# Mutations in a minibinder against succinate dehydrogenase assembly factor 2

The target was succinate dehydrogenase assembly factor 2 from Alloalcanivorax, possibly a single domain of it. The site of interest spanned parts of several helices and their adjoining loops, with a mix of hydrophobic and charged side chains.

Target sequence: MTPPESLDIAEQKRRFHWQCRRGASEVEVVLNAYLERFFEVDDEQRRARFARLLECEDVDLLEWFTRRSEPEDPELRAFVAELLDRVAQKG

Starting binder: HDYREELRGILAKVEEMGPDEGDRYLEAQIRRLKEARERAGSPRERERLEYALTFVELYHKIEFN

Here is the predicted structure of the unmutated complex.
């Protein structure tokens, strides 16, 4: 009997939850919303962009998530813009 | 002064509430922050309140929309 597909993804989510622990609770809310709603359904490319986002500094994330500035990298900029639109929409 | 401590307090209270009470609490905090922004006595205080308001509105959409 193969385990449910969610077991491998659930373990991946647990590892990213540790990385979502930040000094800024407001950043964690947005990051956790992505993990809970989109991480399992997104493709590997989007998950890799999320991993890249987790490496950014909290100061930058705070400004991006409040729309005070944008990432310089165009791919990260597009991902953040999509992330904010997606987490603000109904499930 | 530090919007992050105020936000942390708001988030903690919402976590203790049920969904209906939390939704109403957040709506009240949004109104309170908008009123405080109107009365802000300095550009620095206004900017602090705008940061807090932007995030509380985003959090409200994430959790209750």
């Amino acid at each position: 009997m193969t385990p449910p597909e969610s077991l491998d993804i659930a373990e991946q989510k647990r590892r990213f939850h540790w990385q979502c622990r930040r000094g800024a609770s407001e950043v964690e809310v947005v990051l956790n919303a992505y993990l809970e709603r989109f991480f399992e359904v997104d493709d590997e490319q989007r998950r890799a962009r999320f991993a890249r986002l987790l490496e950014c500094e909290d100061v930058d994330l705070l400004e991006w998530f409040t729309r005070r500035s944008e990432p310089e990298d165009p791919e990260l900029r597009a991902f953040v813009a999509e992330l904010l639109d997606r987490v603000a929409q109904k499930g | 002064h530090d919007y992050r401590e105020e936000l942390r307090g708001i988030l903690a209270k919402v976590e203790e509430m049920g969904p209906d009470e939390g939704d109403r609490y957040l709506e009240a905090q949004i109104r309170r922050l908008k009123e405080a922004r109107e009365r802000a006595g300095s550009p620095r205080e206004r900017e602090r309140l705008e940061y807090a308001l932007t995030f509380v509105e985003l959090y409200h959409k994430i959790e209750f929309n």

All structures and binding outcomes described here were predicted by computation, and none was measured. Each mutant was made from the best design so far, called the template, and compared with it. The first template was the 65-residue starting binder, which could not be placed on the target with confidence.

## 1. Position 62

With I to L at position 62, in the binder's third helix, computed binding went down. The mutation moved a branch point within a hydrophobic side chain. Neither design had a reliable placement, so no contact could explain the decline, and I62 was kept.

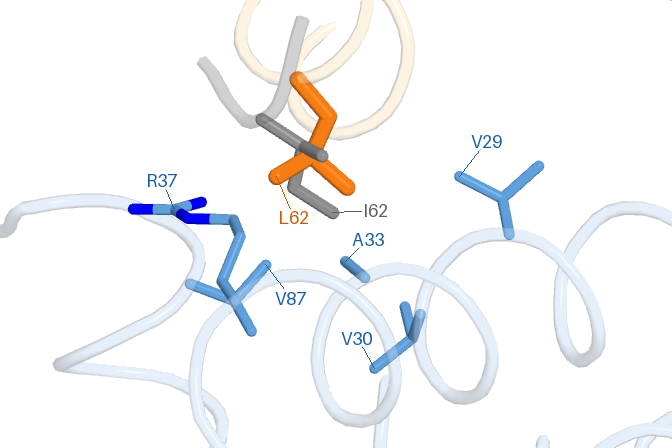
I to L at position 62 with target V29, V30, A33, R37 and V87; close-ups show the old side chain in gray, the new in orange and target residues in blue. In every panel, a dashed line is a polar contact in that particular model; only those that persist from model to model count as bonds in the text.

## 2. Positions 50, 51 and 59

This mutant combined E to W at position 50, Y to W at position 51 and Y to M at position 59, and computed binding fell. Helix 3 gained two bulky indole rings and lost a negative charge, but the binding mode remained uncertain. No single mutation could be blamed, and none was retained.

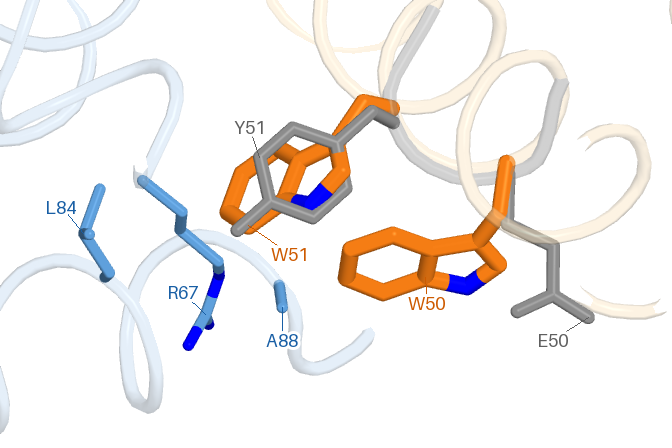
E to W at position 50 and Y to W at position 51 with target R67, L84 and A88, the old binder overlaid on the new pose.

## 3. Position 58

L to V at position 58 lowered computed binding. V is shorter and less favorable in a helix, either of which might have mattered in helix 3, but there was no dependable interface to inspect. The starting binder remained the template.

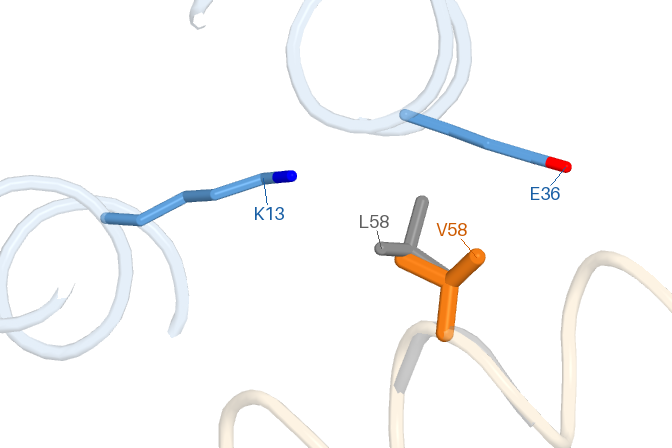
L to V at position 58 with target K13 and E36, the old binder overlaid on the new pose.

## 4. Position 15

After E to R at position 15, computed binding went up sharply. The previously unplaced binder now had a defined pose, in which R15, on helix 1, only grazed target S25 and V29. Such light contact did not explain the gain. Removing a negative charge may have eased the approach to a surface bearing target E26. This mutant became the template.

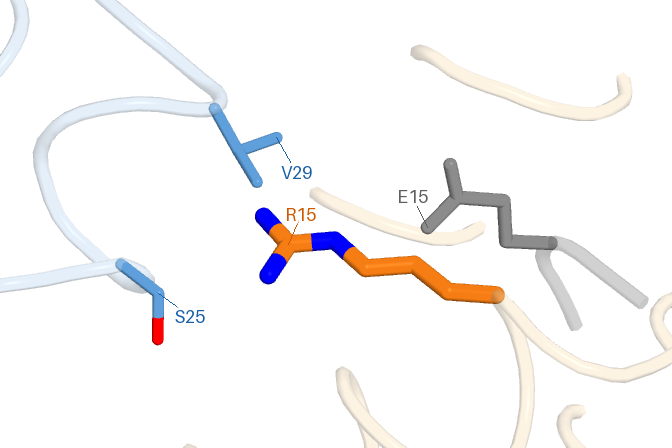
E to R at position 15 with target S25 and V29.

## 5. Positions 3, 51 and 54

Y to M at position 3, Y to A at position 51 and T to N at position 54 together produced a large rise in computed binding. In helix 1, Y3 had lain against target L62, and the flexible M3 reached both that residue and target T66. In helix 3, A51 kept the contact that Y51 had made with target R68, using far less bulk.

Binder T54 had rested against target T66 and R67. N54 gave up R67 but stayed against T66 and formed a hydrogen bond to its backbone, a role well suited to an amide. Closer fit and the new bond plausibly both helped, although their effects were not separated. All three mutations were carried forward.

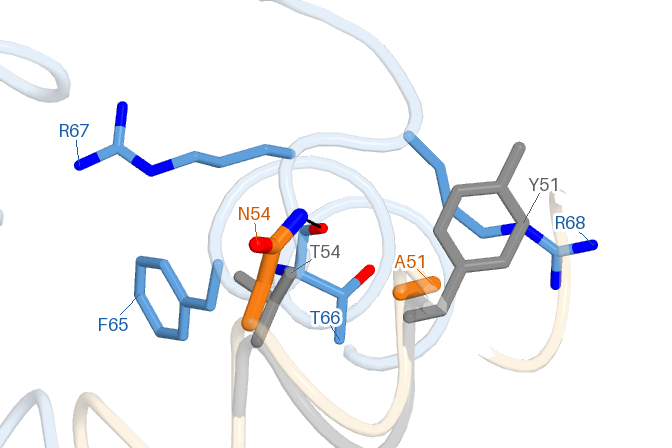
T to N at position 54 and Y to A at position 51 with target F65, T66, R67 and R68.

## 6. Position 63

Computed binding went down steeply with E to Y at position 63, near the end of helix 3. E63 had only brushed target V29, whereas Y63 settled against it and binder I62 lost its own contact there. The ring may have intruded on a patch that was already well filled. The template kept E63.

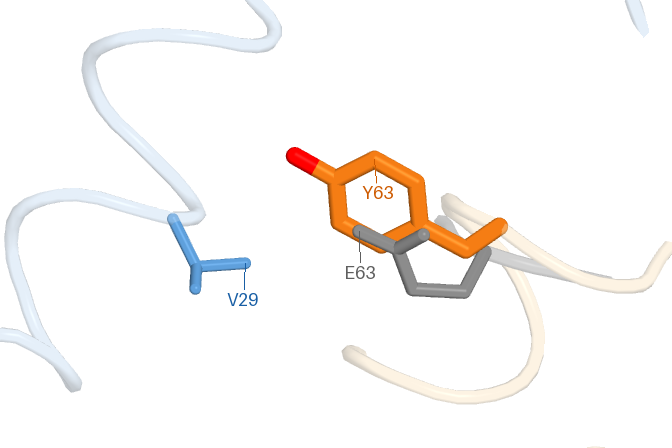
E to Y at position 63 with target V29.

## 7. Positions 16, 43 and 63

The combination of E to A at position 16, P to R at position 43 and E to Y at position 63 reduced computed binding greatly. Positions 16 (helix 1) and 43 (helix 3) had no persistent target contact before or after. Y63 again took the place of binder I62 against target V29 and, given its effect alone, probably accounted for the loss. The mutant was discarded.

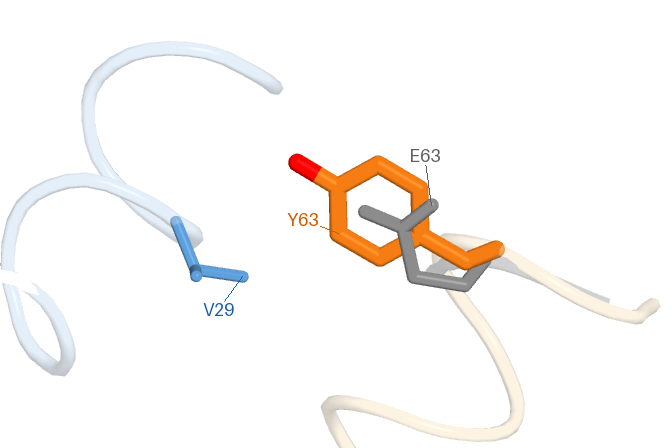
E to Y at position 63 with target V29.

## 8. Position 29

Q to N at position 29 left computed binding essentially unchanged, and the template stayed. Neither amide, on helix 2, engaged the target consistently. The contact between binder I62 and target V29 disappeared here too, suggesting that its loss alone could not explain the cost of Y63.

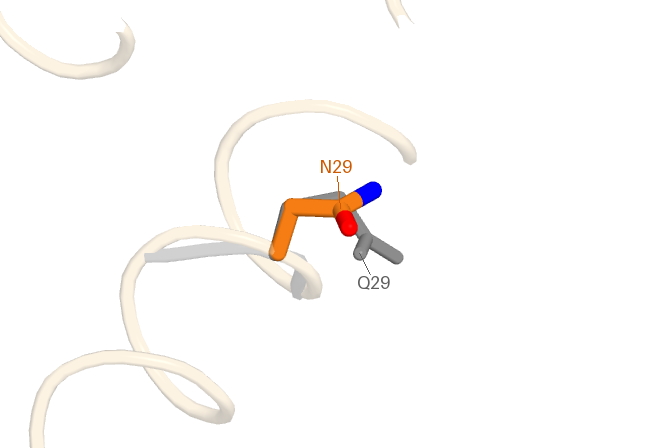
Q to N at position 29, with no target residue near enough to draw.

## 9. Position 61

For K to A at position 61, computed binding held about level. Both residues sat against target A88 from helix 3, so the contact apparently needed neither the length nor the charge of K. With no clear gain, the template retained K61.

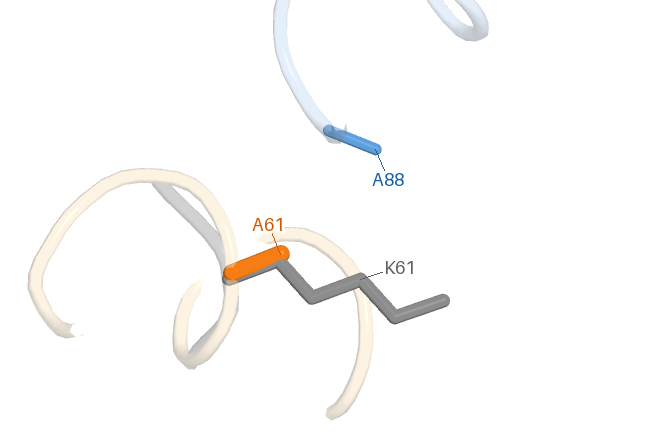
K to A at position 61 with target A88.

## 10. Positions 8, 35 and 63

R to H at position 8, E to R at position 35 and E to Y at position 63 brought a large drop in computed binding. In helix 1, R8 had lain along target E26 and formed a salt bridge with it. The shorter, mostly neutral H8 merely skimmed target S25 and E26. Position 35, in helix 2, had no lasting contact in either form, and Y63 once more replaced binder I62 at target V29. Because Y63 was costly alone, the value of the salt bridge remained unresolved. Nothing was carried forward.

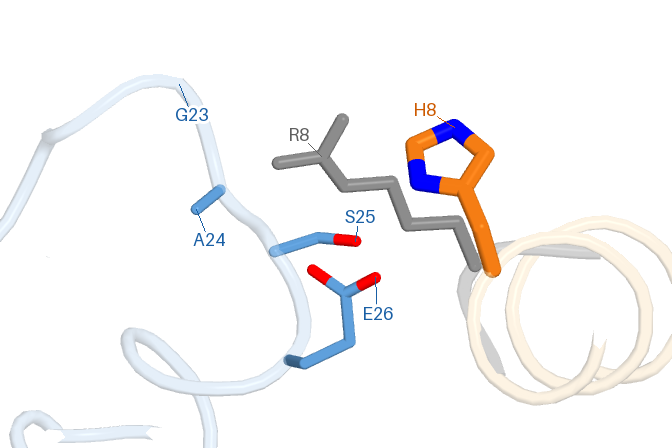
R to H at position 8 with target G23, A24, S25 and E26.

## 11. Positions 51, 54 and 61

When helix 3 received A to K at position 51, N to Q at position 54 and K to R at position 61, computed binding fell sharply. The template's contacts from these positions to target R68, T66 and A88, respectively, gave way to an uncertain placement. K51 may have been repelled by target R68, and the longer Q54 may have misaligned the backbone hydrogen bond. The set was dropped.

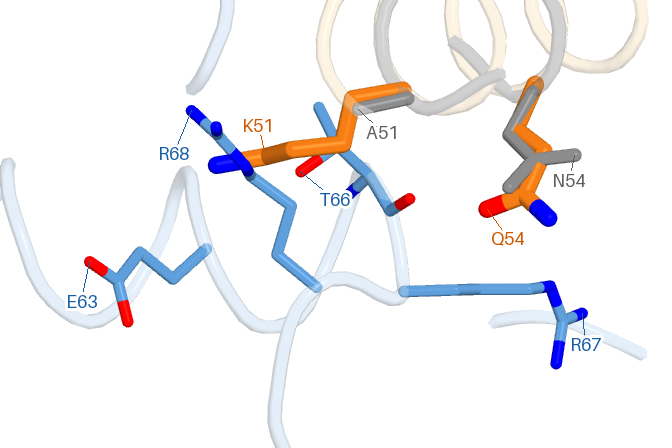
N to Q at position 54 and A to K at position 51 with target E63, T66, R67 and R68, the mutant overlaid on the template's pose.

## 12. Positions 3, 48 and 51

Computed binding was much lower with M to E at position 3, R to Y at position 48 and A to L at position 51. E3 gave up the packing of M3 against target L62 and T66 and only grazed target R68. In helix 3, Y48 lost the faint contact of R48 with target R68, while L51 kept R68 and added T66. Binder I62 also lost target A33. A charge replacing hydrophobic packing at position 3 was one plausible cause, and crowding by L51 another. The template was unchanged.

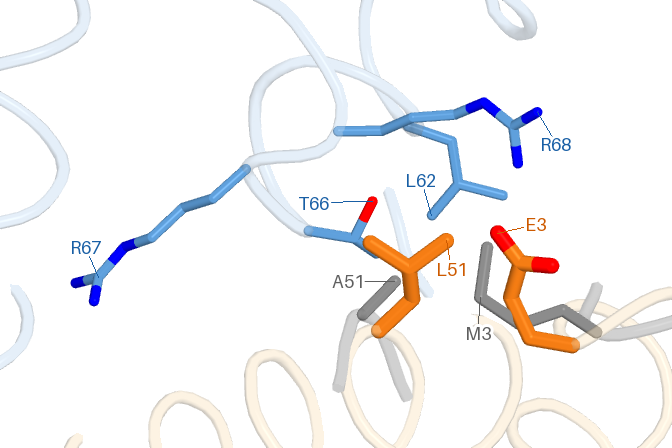
A to L at position 51 and M to E at position 3 with target L62, T66, R67 and R68.

## 13. Position 55

F to E at position 55 sent computed binding far down. From helix 3, the F55 ring had packed against target E26 and T66, and without it the binder had no reliable pose. The mutation removed a broad nonpolar surface and introduced a negative charge near target E26, both probably unfavorable. F55 was kept.

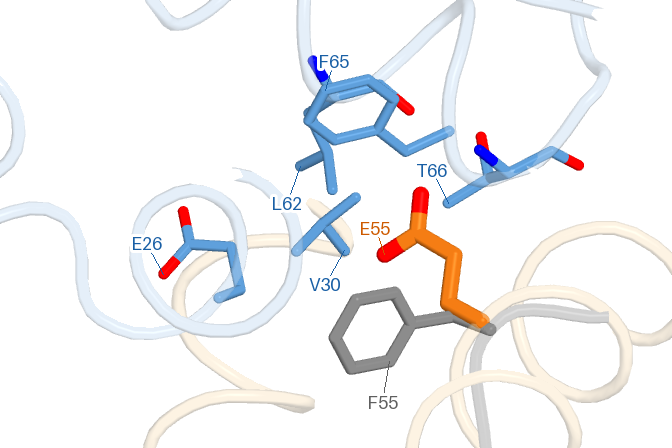
F to E at position 55 with target E26, V30, L62, F65 and T66, the mutant overlaid on the template's pose.

## 14. Position 1

H to P at position 1 made no appreciable difference to computed binding. Neither residue contacted the target persistently, and the position preceded helix 1, where the rigid P ring probably disturbed little. The template kept H1.

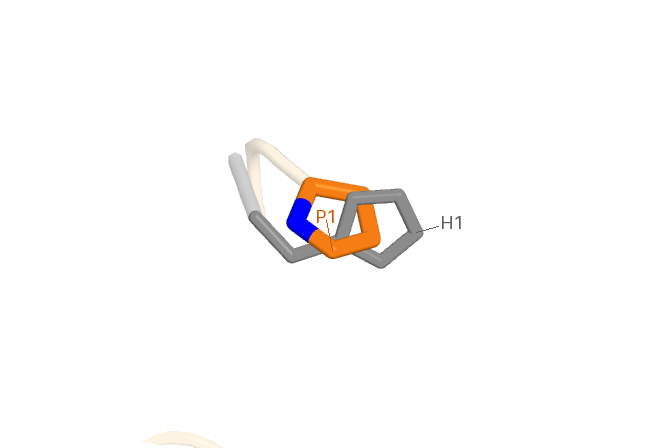
H to P at position 1, with no target residue near enough to draw.

## 15. Position 15

With R to Y at position 15, computed binding declined. R15 had lightly touched target S25 and V29, whereas Y15 packed against target W18, R21 and R22, and binder R4 gained a salt bridge to target D58. The ring may have drawn the binder into a less favorable pose despite these new contacts. R15 was retained.

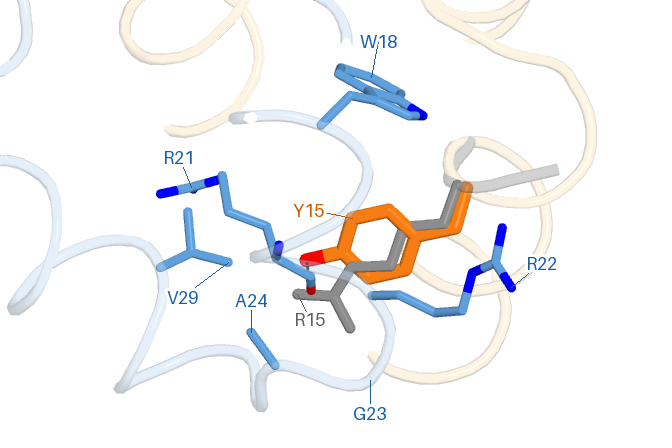
R to Y at position 15 with target W18, R21, R22 and V29, the old binder overlaid on the new pose.

## 16. Position 56

A large fall in computed binding followed V to L at position 56. Neither side chain held a target contact, yet binder N65 lost both its hydrogen bond to the backbone of target A88 and its packing against target K90. The larger L may have altered how helix 3 sat within the binder, shifting the terminus. The template kept V56.

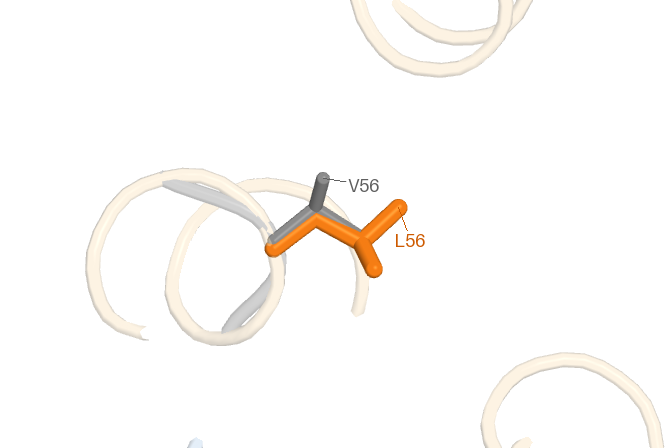
V to L at position 56, with no target residue near enough to draw.

## 17. Positions 48, 51 and 54

This mutant carried R to Q at position 48, A to G at position 51 and N to P at position 54, and computed binding went down heavily. R48 and A51 had met target R68, and N54 had bonded to the backbone of target T66, but the mutant could not be placed reliably. G and P both tend to destabilize helices, and P also lacks the side-chain amide of N, so fold and interface may both have suffered. The mutations were not adopted.

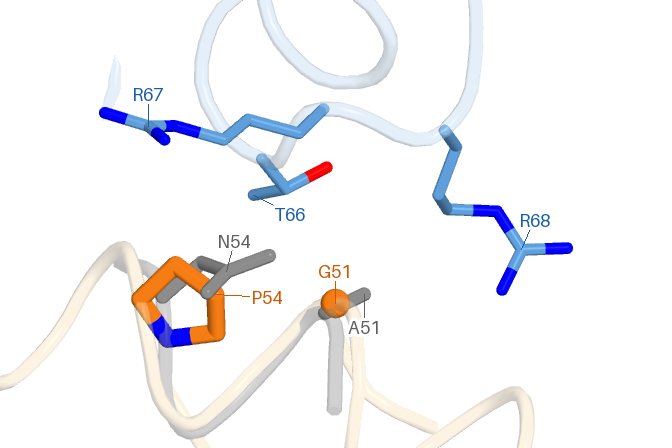
N to P at position 54 and A to G at position 51 with target T66, R67 and R68.

## 18. Positions 7, 11 and 62

L to G at position 7, L to M at position 11 and I to M at position 62 lowered computed binding substantially. In the template, L7 had grazed target L62, L11 had packed against target S25, E26 and V29, and I62 had nestled among target V29, V30, A33 and V87. The mutant's placement was uncertain. G may have loosened helix 1, and the flexible M side chains may have fitted less snugly than branched ones. The template stayed.

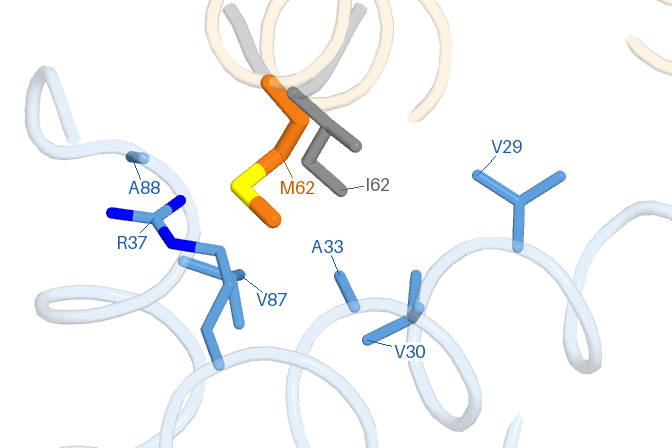
I to M at position 62 with target V29, V30, A33 and V87, the mutant overlaid on the template's pose.

## 19. Positions 11, 54 and 58

With L to I at position 11, N to D at position 54 and L to P at position 58, computed binding dropped steeply. No dependable pose remained to show the former contacts of L11 around target V29, N54 with target T66, or L58 with target A88. D normally cannot donate a side-chain hydrogen bond, and P probably disrupted helix 3, although neither effect was isolated. The mutant was set aside.

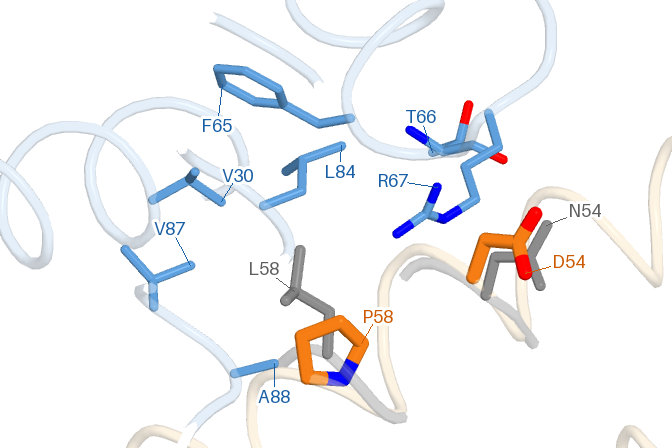
L to P at position 58 and N to D at position 54 with target F65, T66, V87 and A88, the mutant overlaid on the template's pose.

## The best design and what the target favored

The best design was mutant 5, which carried M3, R15, A51 and N54. Its computed binding was far above that of the starting binder, and its interface was predicted with confidence.

Final binder: HDMREELRGILAKVREMGPDEGDRYLEAQIRRLKEARERAGSPRERERLEAALNFVELYHKIEFN

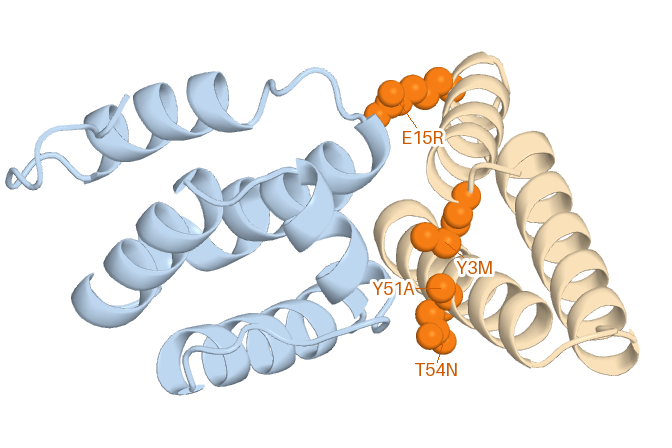
The final complex, with the target in pale blue, the binder in pale orange and side chains that differ from the start as orange spheres.

The predictions favored an interface built from binder helices 1 and 3, with branched hydrophobic or aromatic side chains at its center. Binder L11, Y59 and I62 gathered around target V29, with I62 also reaching V30, A33 and V87. Binder F55 covered target E26 and T66, M3 met target L62 and T66, and L58 met target A88. Of these, F55 had the clearest support from a single mutation.

Around this center, the favored design placed positive R4 and R8 in salt bridges with target E26, and a small A51 against target R68. The amides of binder N54 and N65 bonded to the target backbone at T66 and A88. Position 15 did better with R than with E or Y, while position 61 accepted K or A.

The predictions disfavored E at position 55, Y at position 63 and L at position 56. Less certainly, because the mutations came in groups, they argued against E at position 3, long side chains at position 51, replacing N54, and G or P within the contacting helices.